# Substitutions in an antibody against a winged helix-turn-helix regulator

The target is a winged helix-turn-helix transcriptional regulator from Gammaproteobacteria, and the binder is an antibody Fv.

Target sequence: MQNTKKTRELLTHAEDVERYLKHLANKTRLRVMGSLLEQELSVTDLLKRIPVTQPVLSQHLALLRDASLVATRRDGQVIYYRIADTRIHRTMSLLTDFFCKSGDG

Starting design: VH: QVQLVQSGAEVKKPGASVKVSCKAFGYTDTHDKLHWVRQAPGQGLEWVGWILPGDGFTRYAQKFQGRVTMTRDTSISTAYMELSRLRSDDTAVYYCARFPYGPRPGLGSWGQGTMVTVSS VL: DIQMTQSPSSVSASVGDRVTIACQASQYIDNNLNWYQQRPGKAPQLLIYKASTLQSGVPSRFSGSGSGTDFTLTINSLQPEDFATYYCQQQMFFQDTFGGGTKLEIK

Folding the sequences together gives this model.
Amino acid sequence: MQNTKKTRELLTHAEDVERYLKHLANKTRLRVMGSLLEQELSVTDLLKRIPVTQPVLSQHLALLRDASLVATRRDGQVIYYRIADTRIHRTMSLLTDFFCKSGDG
Amino acid sequence: QVQLVQSGAEVKKPGASVKVSCKAFGYTDTHDKLHWVRQAPGQGLEWVGWILPGDGFTRYAQKFQGRVTMTRDTSISTAYMELSRLRSDDTAVYYCARFPYGPRPGLGSWGQGTMVTVSS
Amino acid sequence: DIQMTQSPSSVSASVGDRVTIACQASQYIDNNLNWYQQRPGKAPQLLIYKASTLQSGVPSRFSGSGSGTDFTLTINSLQPEDFATYYCQQQMFFQDTFGGGTKLEIK
């Protein structure tokens, strides 16, 4: 049985939920978030994993950074990206459960 | 430097529960997962699960689903692992650990271990 | 769950020898593979992360290679302190698993 009190509370946050989901509703940004779940990565590292051009990737990273979903750390001349919002772990875990069969990864 | 300090050894009877604590000293990031790993005498390492301290999100190994609960109290930088319905084959050293997430200092640290002995 | 198969389960070697330990994942894990050393009575210590990156303070005689499913830890010119048990660990998306371990013993 679902918690109807929590469901009503969610609906009062519809604008926040929409904004959060819109940041994730893009295959490039999902690939960025997925790549960052277990490691910090530079733009060069992300380009190895995500089939887009550097200007396209940089635009998506800026959108995620402006939304505080990712953060950066400088190490010399290299900038590393990491997940900055713990909700991303929950969301990506849920999506894995929906689209990836248990035991298959 | 991050140091993980665990609670002391426990002796339990079958059917009981045990709760092990892991306190972090030094800088910690609420986005860094805290893992629990156990090792039975003479055996290898077995992953139990992890908790994300920032919001308490957990994932458990399938073997422990339904018997393990991981929690944290961020106000004292302490994580907990509780294992219920103990059996003799739960006798092991239980470690908390932070696994690597890029080149940041302090990741890869392990607690000293907590021996849990389950005897009839 | 992703299964990690380590081989050999044990190896005997002498100081100065070169030893290679293998680890195979049951599915693709990119470079999300770590290596640990565990001396008797001690907690494991991280040696290598992301398949090939040496942890700070670890001697250069340790090296790691591989990606995808097949990984190797190499120890060049064994020292007395290297006789220990070695574990690989996958750190893939939301679930982690360890290999069965490789005990490195003095011949």

The site centres on two stretches of the target. Leu36 to Glu40 runs from a helix into an acidic loop, and Arg82 to Asp97 runs from a strand into another helix. Target Arg49 and Arg73 also belong to the site.

Antibody residues are marked heavy or light, and numbering is sequential along each chain. All structures here are computed, and each outcome comes from assessing the modelled interface rather than from measurement. The starting design is the first running best.

1. With heavy Lys33 to Arg and heavy Tyr101 to Leu, predicted binding weakens sharply. The lysine, in CDR-H1, forms a salt bridge with target Glu38. The tyrosine, in CDR-H3, lies along the acidic loop and hydrogen bonds to the backbone of target Leu36 and Ile83. Leucine has neither its ring nor its hydroxyl, but the variant cannot be placed reliably, and neither substitution can be blamed alone. Both are dropped.

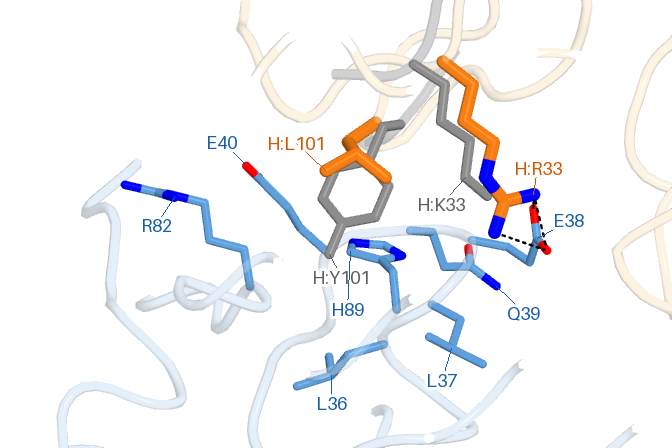
Heavy Lys33 to Arg and Tyr101 to Leu near target Leu36 to Glu40, with old side chains gray, new ones orange and target residues blue. These views use one predicted model apiece and draw its polar contacts as dashes; the description keeps to bonds found in a majority of the models.

2. It seems that the variant with heavy Gly56 to Asn and heavy Phe57 to Tyr binds far less strongly than the running best in the model. In CDR-H2, the glycine grazes target Arg90, while the phenylalanine rests against target His89, Arg90 and Ser93. Added bulk and polarity may disturb this fit, though no dependable pose emerges to show it. The starting design stays.

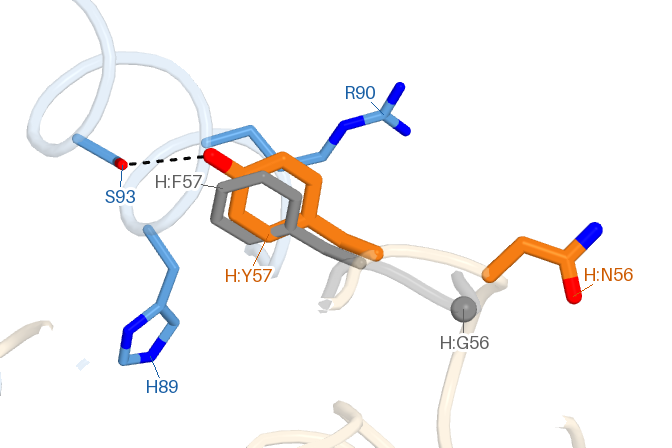
Heavy Gly56 to Asn and Phe57 to Tyr beside target His89, Arg90 and Ser93.

3. Here light Asp30 to Tyr and light Phe94 to Leu raise predicted binding. In CDR-L1, a salt bridge to target Arg49 gives way to packing, a contact that suits an aromatic ring and arginine's flat tip. In CDR-L3, leucine keeps target Leu37 and Ser93 but gives up Met92 and Thr96. New hydrogen bonds join heavy Lys33 to target Leu37 and His89, and light Asn32 to target Arg49, so the gain may partly reflect a resettled interface. Both substitutions are carried forward.

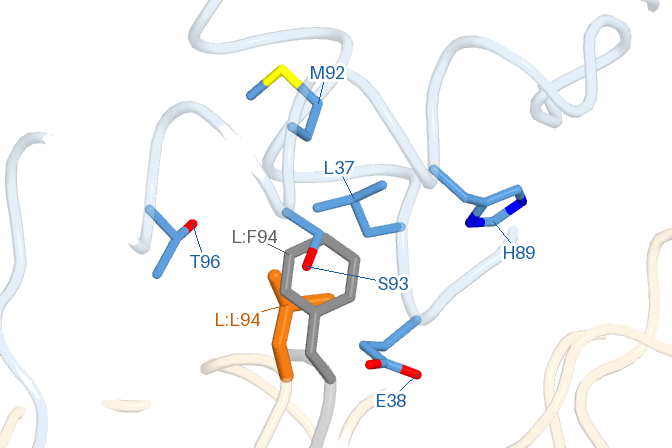
Light Phe94 to Leu among target Leu37, Met92, Ser93 and Thr96.

4. Heavy His31 to Phe, light Gln91 to Asn and light Met92 to Leu leave the antibody a stronger predicted binder. Phenylalanine gives up histidine's hydrogen bond to the backbone of target Ala84 but covers more surface, from target Ile83 to Thr86 and across to His89. The new light residues make only glancing contact, while heavy Gly102 takes over a backbone hydrogen bond with target Glu40 from heavy Tyr101. The broader packing is a plausible contributor, though it is not isolated. All three join the running best.

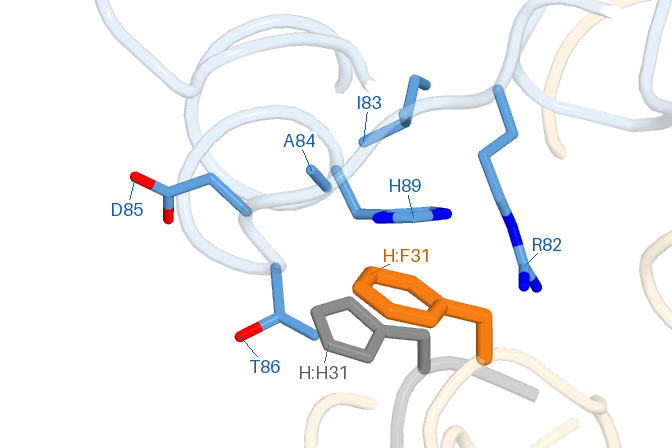
Heavy His31 to Phe beside target Arg82 to Thr86 and His89.

5. With heavy Tyr101 to Arg, modelled binding weakens. Arginine makes a salt bridge and a backbone hydrogen bond with target Glu40. It loses tyrosine's bonds to the backbone of target Leu36 and Ile83, along with its packing against the acidic loop and target Arg82. Matching the loop's charge apparently cannot replace that fit, and tyrosine stays.

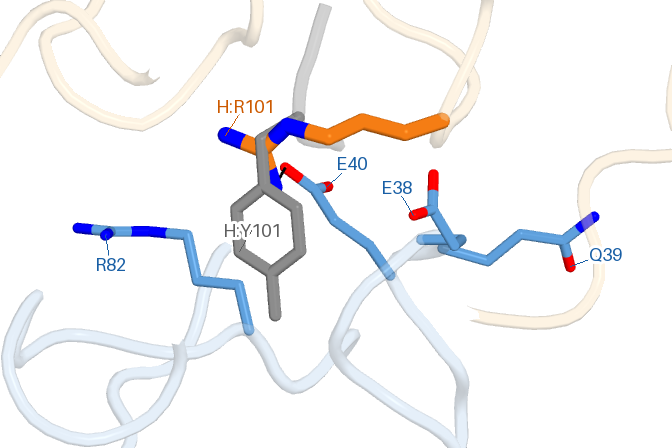
Heavy Tyr101 to Arg near target Glu40 and Arg82, with the old binder laid onto the new pose.

6. The variant with heavy Asp55 to Asn and light Tyr30 to Asn is expected to bind much less strongly than the running best. The aspartate hydrogen bonds to target Thr86 and pairs with the charge of target Arg90, while the tyrosine leans on target Arg49. Removing both the charge and the ring probably loosens the hold on these arginines, but the new pose is uncertain. Neither is kept.

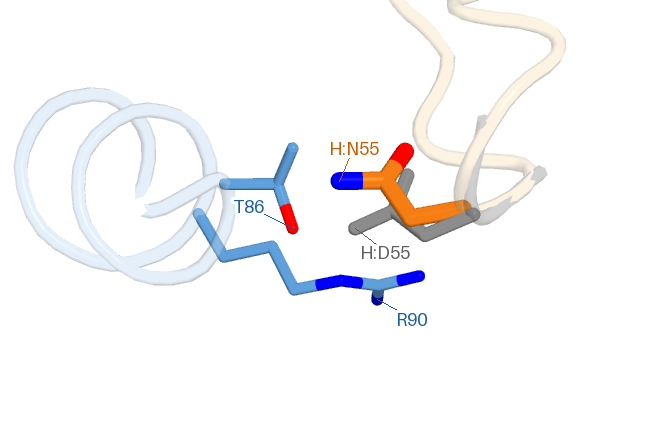
Heavy Asp55 to Asn by target Thr86 and Arg90, overlaid on the earlier pose.

7. Here light Leu94 to Arg greatly lowers computed binding. Leucine sits against target Leu37 and Ser93, with a backbone hydrogen bond to target Glu38. The variant has no trustworthy placement; a long, charged side chain may be hard to house on this partly nonpolar patch. Leucine remains.

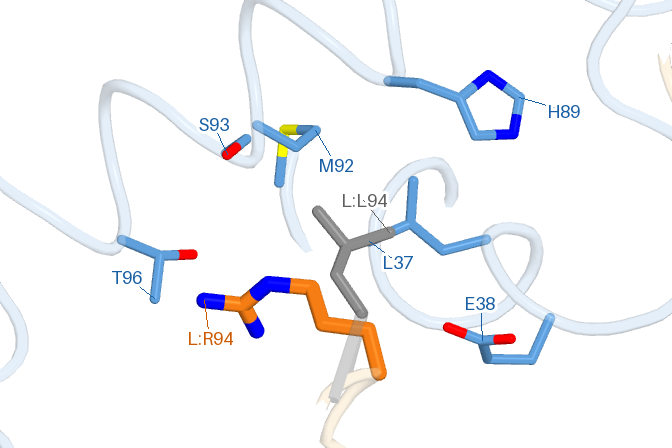
Light Leu94 to Arg near target Leu37, Glu38 and Ser93, overlaid on the earlier pose.

8. Light Leu94 to Ile leaves the antibody a much weaker predicted binder. Isoleucine touches target Ser93 and Thr96 but loses target Leu37 and the backbone bond to Glu38. Leucine and phenylalanine both reach target Leu37, which suggests that branching close to the backbone gives an unsuitable shape here. The substitution is set aside.

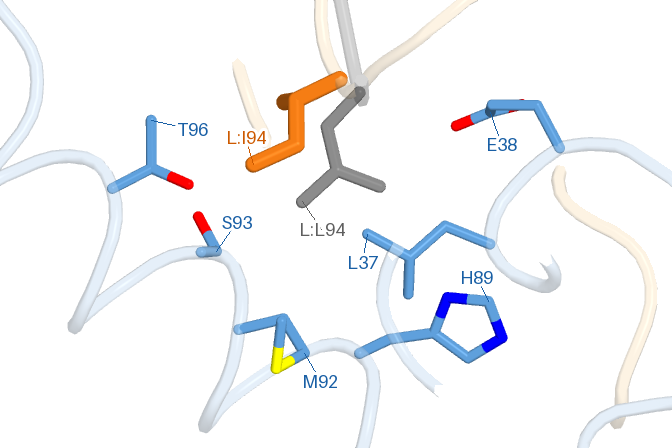
Light Leu94 to Ile among target Leu37, Glu38, Ser93 and Thr96.

9. With heavy Asp55 to Tyr, heavy Gly102 to Gln and light Phe93 to Tyr, predicted binding falls steeply. The charge facing target Arg90 disappears, the glycine bonded to target Glu40 acquires a side chain, and a ring that brushes target Glu38 gains a hydroxyl. The complex is too uncertain to show which matters most, and the running best is unchanged.

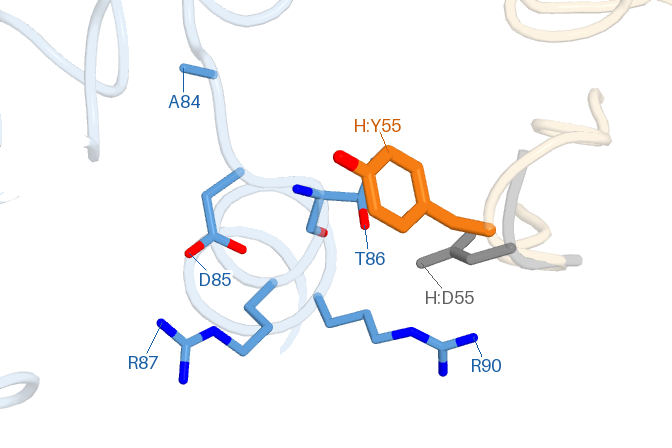
Heavy Asp55 to Tyr near target Thr86 and Arg90, overlaid on the earlier pose.

10. In the model, the heavy Leu52 to Phe variant seems to bind far less strongly than the running best. This CDR-H2 leucine nestles against target Thr86 and His89. A larger, rigid ring may not fit there, although no reliable structure confirms a clash. Leucine is retained.

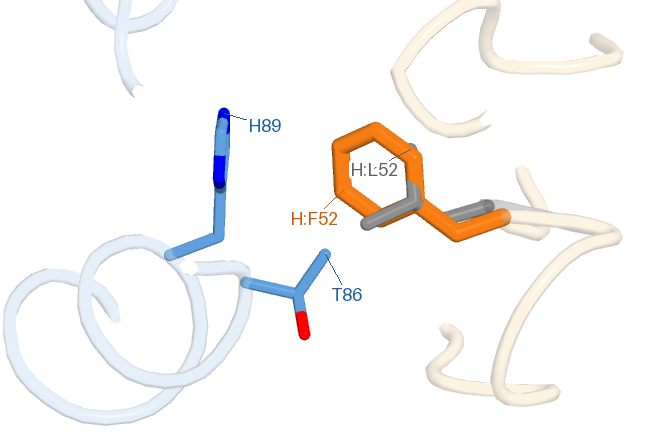
Heavy Leu52 to Phe beside target Thr86 and His89.

11. Here heavy Lys33 to Phe lowers predicted binding by a wide margin. Lysine's charged tip pairs with target Glu38 and hydrogen bonds to the backbone of target Leu37. Phenylalanine's side chain can do neither, which likely explains why no convincing pose appears. Lysine stays.

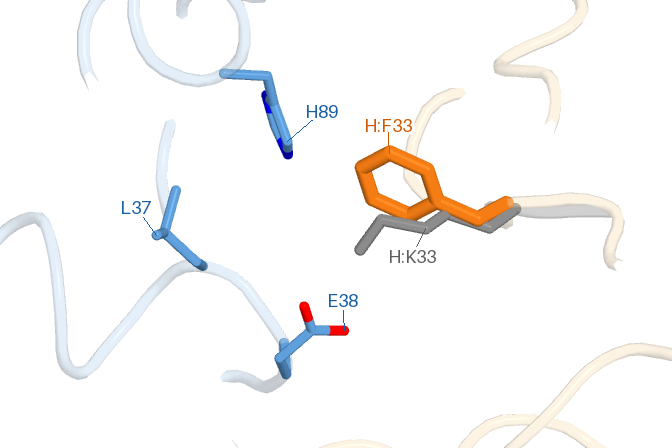
Heavy Lys33 to Phe near target Leu37, Glu38 and His89, overlaid on the earlier pose.

12. Heavy Gly102 to Asn and light Asn91 to Lys leave a far weaker binder in the model. The new asparagine rests against target Glu40 without glycine's backbone hydrogen bond. Lysine gains a bond to the backbone of target Glu38, but heavy Pro103 and Pro105 lose target Arg73 and Gln39, respectively. CDR-H3 may need glycine's flexibility, though either substitution could be responsible. Both are dropped.

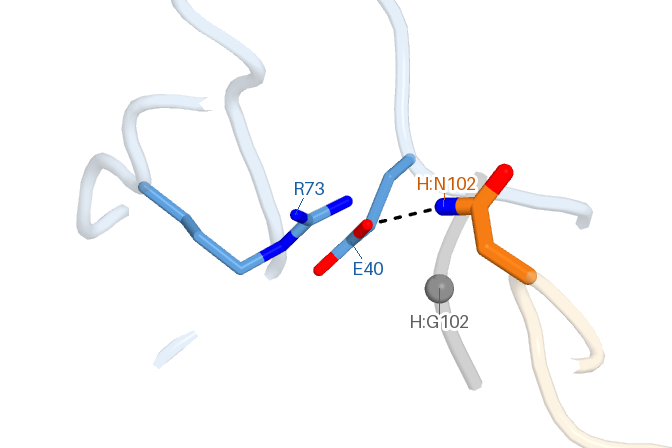
Heavy Gly102 to Asn beside target Glu40 and Arg73.

13. With heavy Phe31 to His, heavy Lys33 to Phe and heavy Pro103 to Gly, computed binding weakens greatly. These replace the ring covering target Ile83 to Thr86, the charge facing target Glu38 and the proline touching target Arg73 and Tyr80. The new contacts cannot be assigned, but the lysine substitution is very costly alone and could suffice. None is kept.

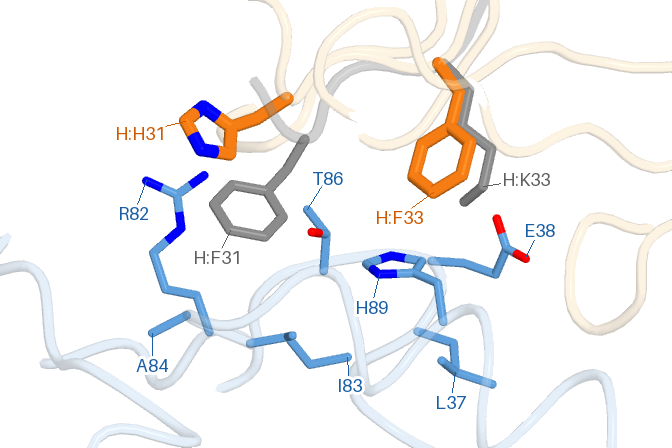
Heavy Phe31 to His and Lys33 to Phe near target Glu38, Ala84 and His89, overlaid on the earlier pose.

14. The light Asp96 to Thr variant is predicted to bind more strongly than the running best. Neither residue at this CDR-L3 position touches the target consistently, so direct contacts do not explain the gain. Elsewhere, heavy Lys33 regains its bond to target His89, light Phe93 reaches target Met92 and light Leu94 reaches target Thr96, while some heavy contacts lapse. The effect may be indirect, through the seating of the loop. Threonine is carried forward.

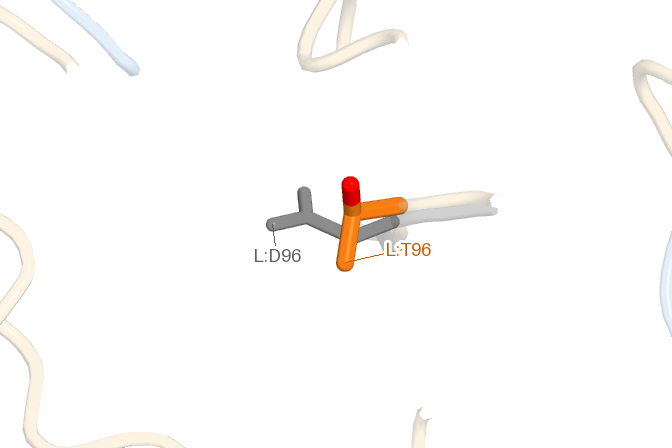
Light Asp96 to Thr, with no target residue close enough to draw.

15. Here heavy Phe57 to Ser and light Asn32 to Gly sharply lower modelled binding. Serine keeps target Arg90 but loses His89 and Ser93, and glycine forfeits the hydrogen bonds to target Gln39 and Arg49. Light Phe93 also loses packing. The smaller residues seem to loosen the grip of both chains, and neither is adopted.

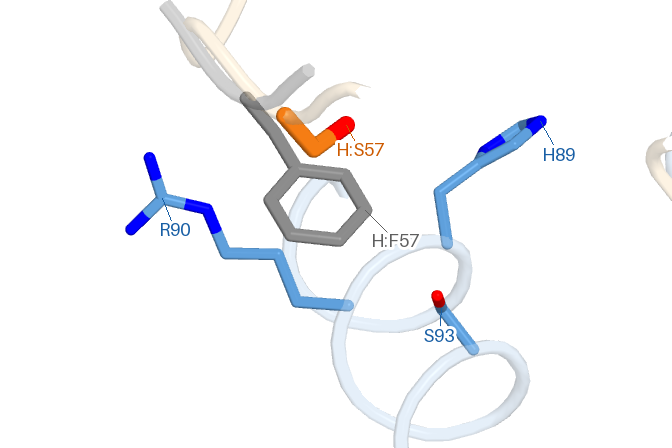
Heavy Phe57 to Ser beside target His89, Arg90 and Ser93.

16. Heavy Tyr101 to Leu, light Tyr30 to Ile and light Leu94 to Phe leave the antibody a much weaker predicted binder. Isoleucine still meets target Arg49, and phenylalanine still meets target Leu37 and Ser93. Heavy Leu101 gains a backbone bond with target Glu40 but loses target Arg82 and the bonds to Leu36 and Ile83. The resemblance to the arginine variant at that position points to the missing tyrosine without proving it. The running best stands.

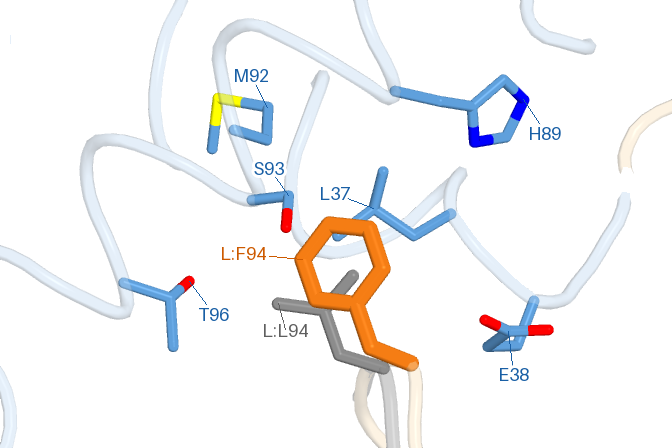
Light Leu94 to Phe among target Leu37, Glu38, Met92 and Ser93.

The overall best is variant 14, predicted to bind far more strongly than the start. It carries heavy His31 to Phe and, on the light chain, Asp30 to Tyr, Gln91 to Asn, Met92 to Leu, Phe94 to Leu and Asp96 to Thr.

Final design: VH: QVQLVQSGAEVKKPGASVKVSCKAFGYTDTFDKLHWVRQAPGQGLEWVGWILPGDGFTRYAQKFQGRVTMTRDTSISTAYMELSRLRSDDTAVYYCARFPYGPRPGLGSWGQGTMVTVSS VL: DIQMTQSPSSVSASVGDRVTIACQASQYIYNNLNWYQQRPGKAPQLLIYKASTLQSGVPSRFSGSGSGTDFTLTINSLQPEDFATYYCQQNLFLQTTFGGGTKLEIK

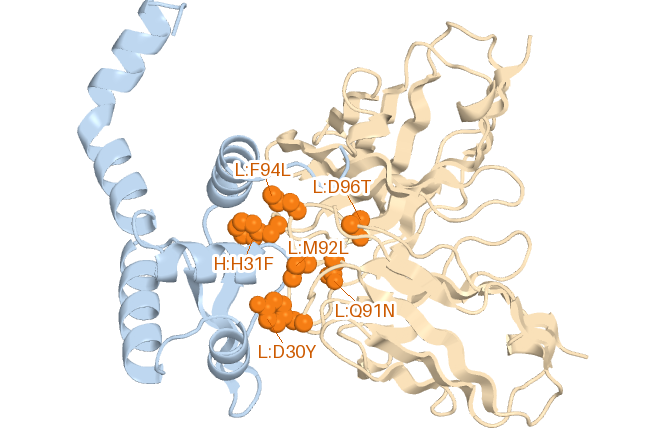
The final complex, with the target pale blue, the binder pale orange and side chains that differ from the start as orange spheres.

Around the target's acidic loop, the predictions favor a binder that bonds to the backbone as well as matching charge. Heavy Tyr101 reaches the backbone of target Leu36 and Ile83, heavy Gly102 bonds with target Glu40, and heavy Lys33 pairs with target Glu38. Along the second stretch, they favor rings at heavy 31 and 57, leucine at heavy 52 and a negative charge at heavy 55 facing target Arg90.

On the light chain, the predictions favor Leu94 against target Leu37, Tyr30 and Asn32 at target Arg49, and neutral threonine over aspartate at position 96. The evidence is clearest at heavy 33, 52 and 101 and light 94 and 96, where substitutions are tested alone. It argues against removing the charge at heavy 33, putting a bulky ring at heavy 52, trading heavy Tyr101 for a salt bridge, or placing arginine or isoleucine at light 94.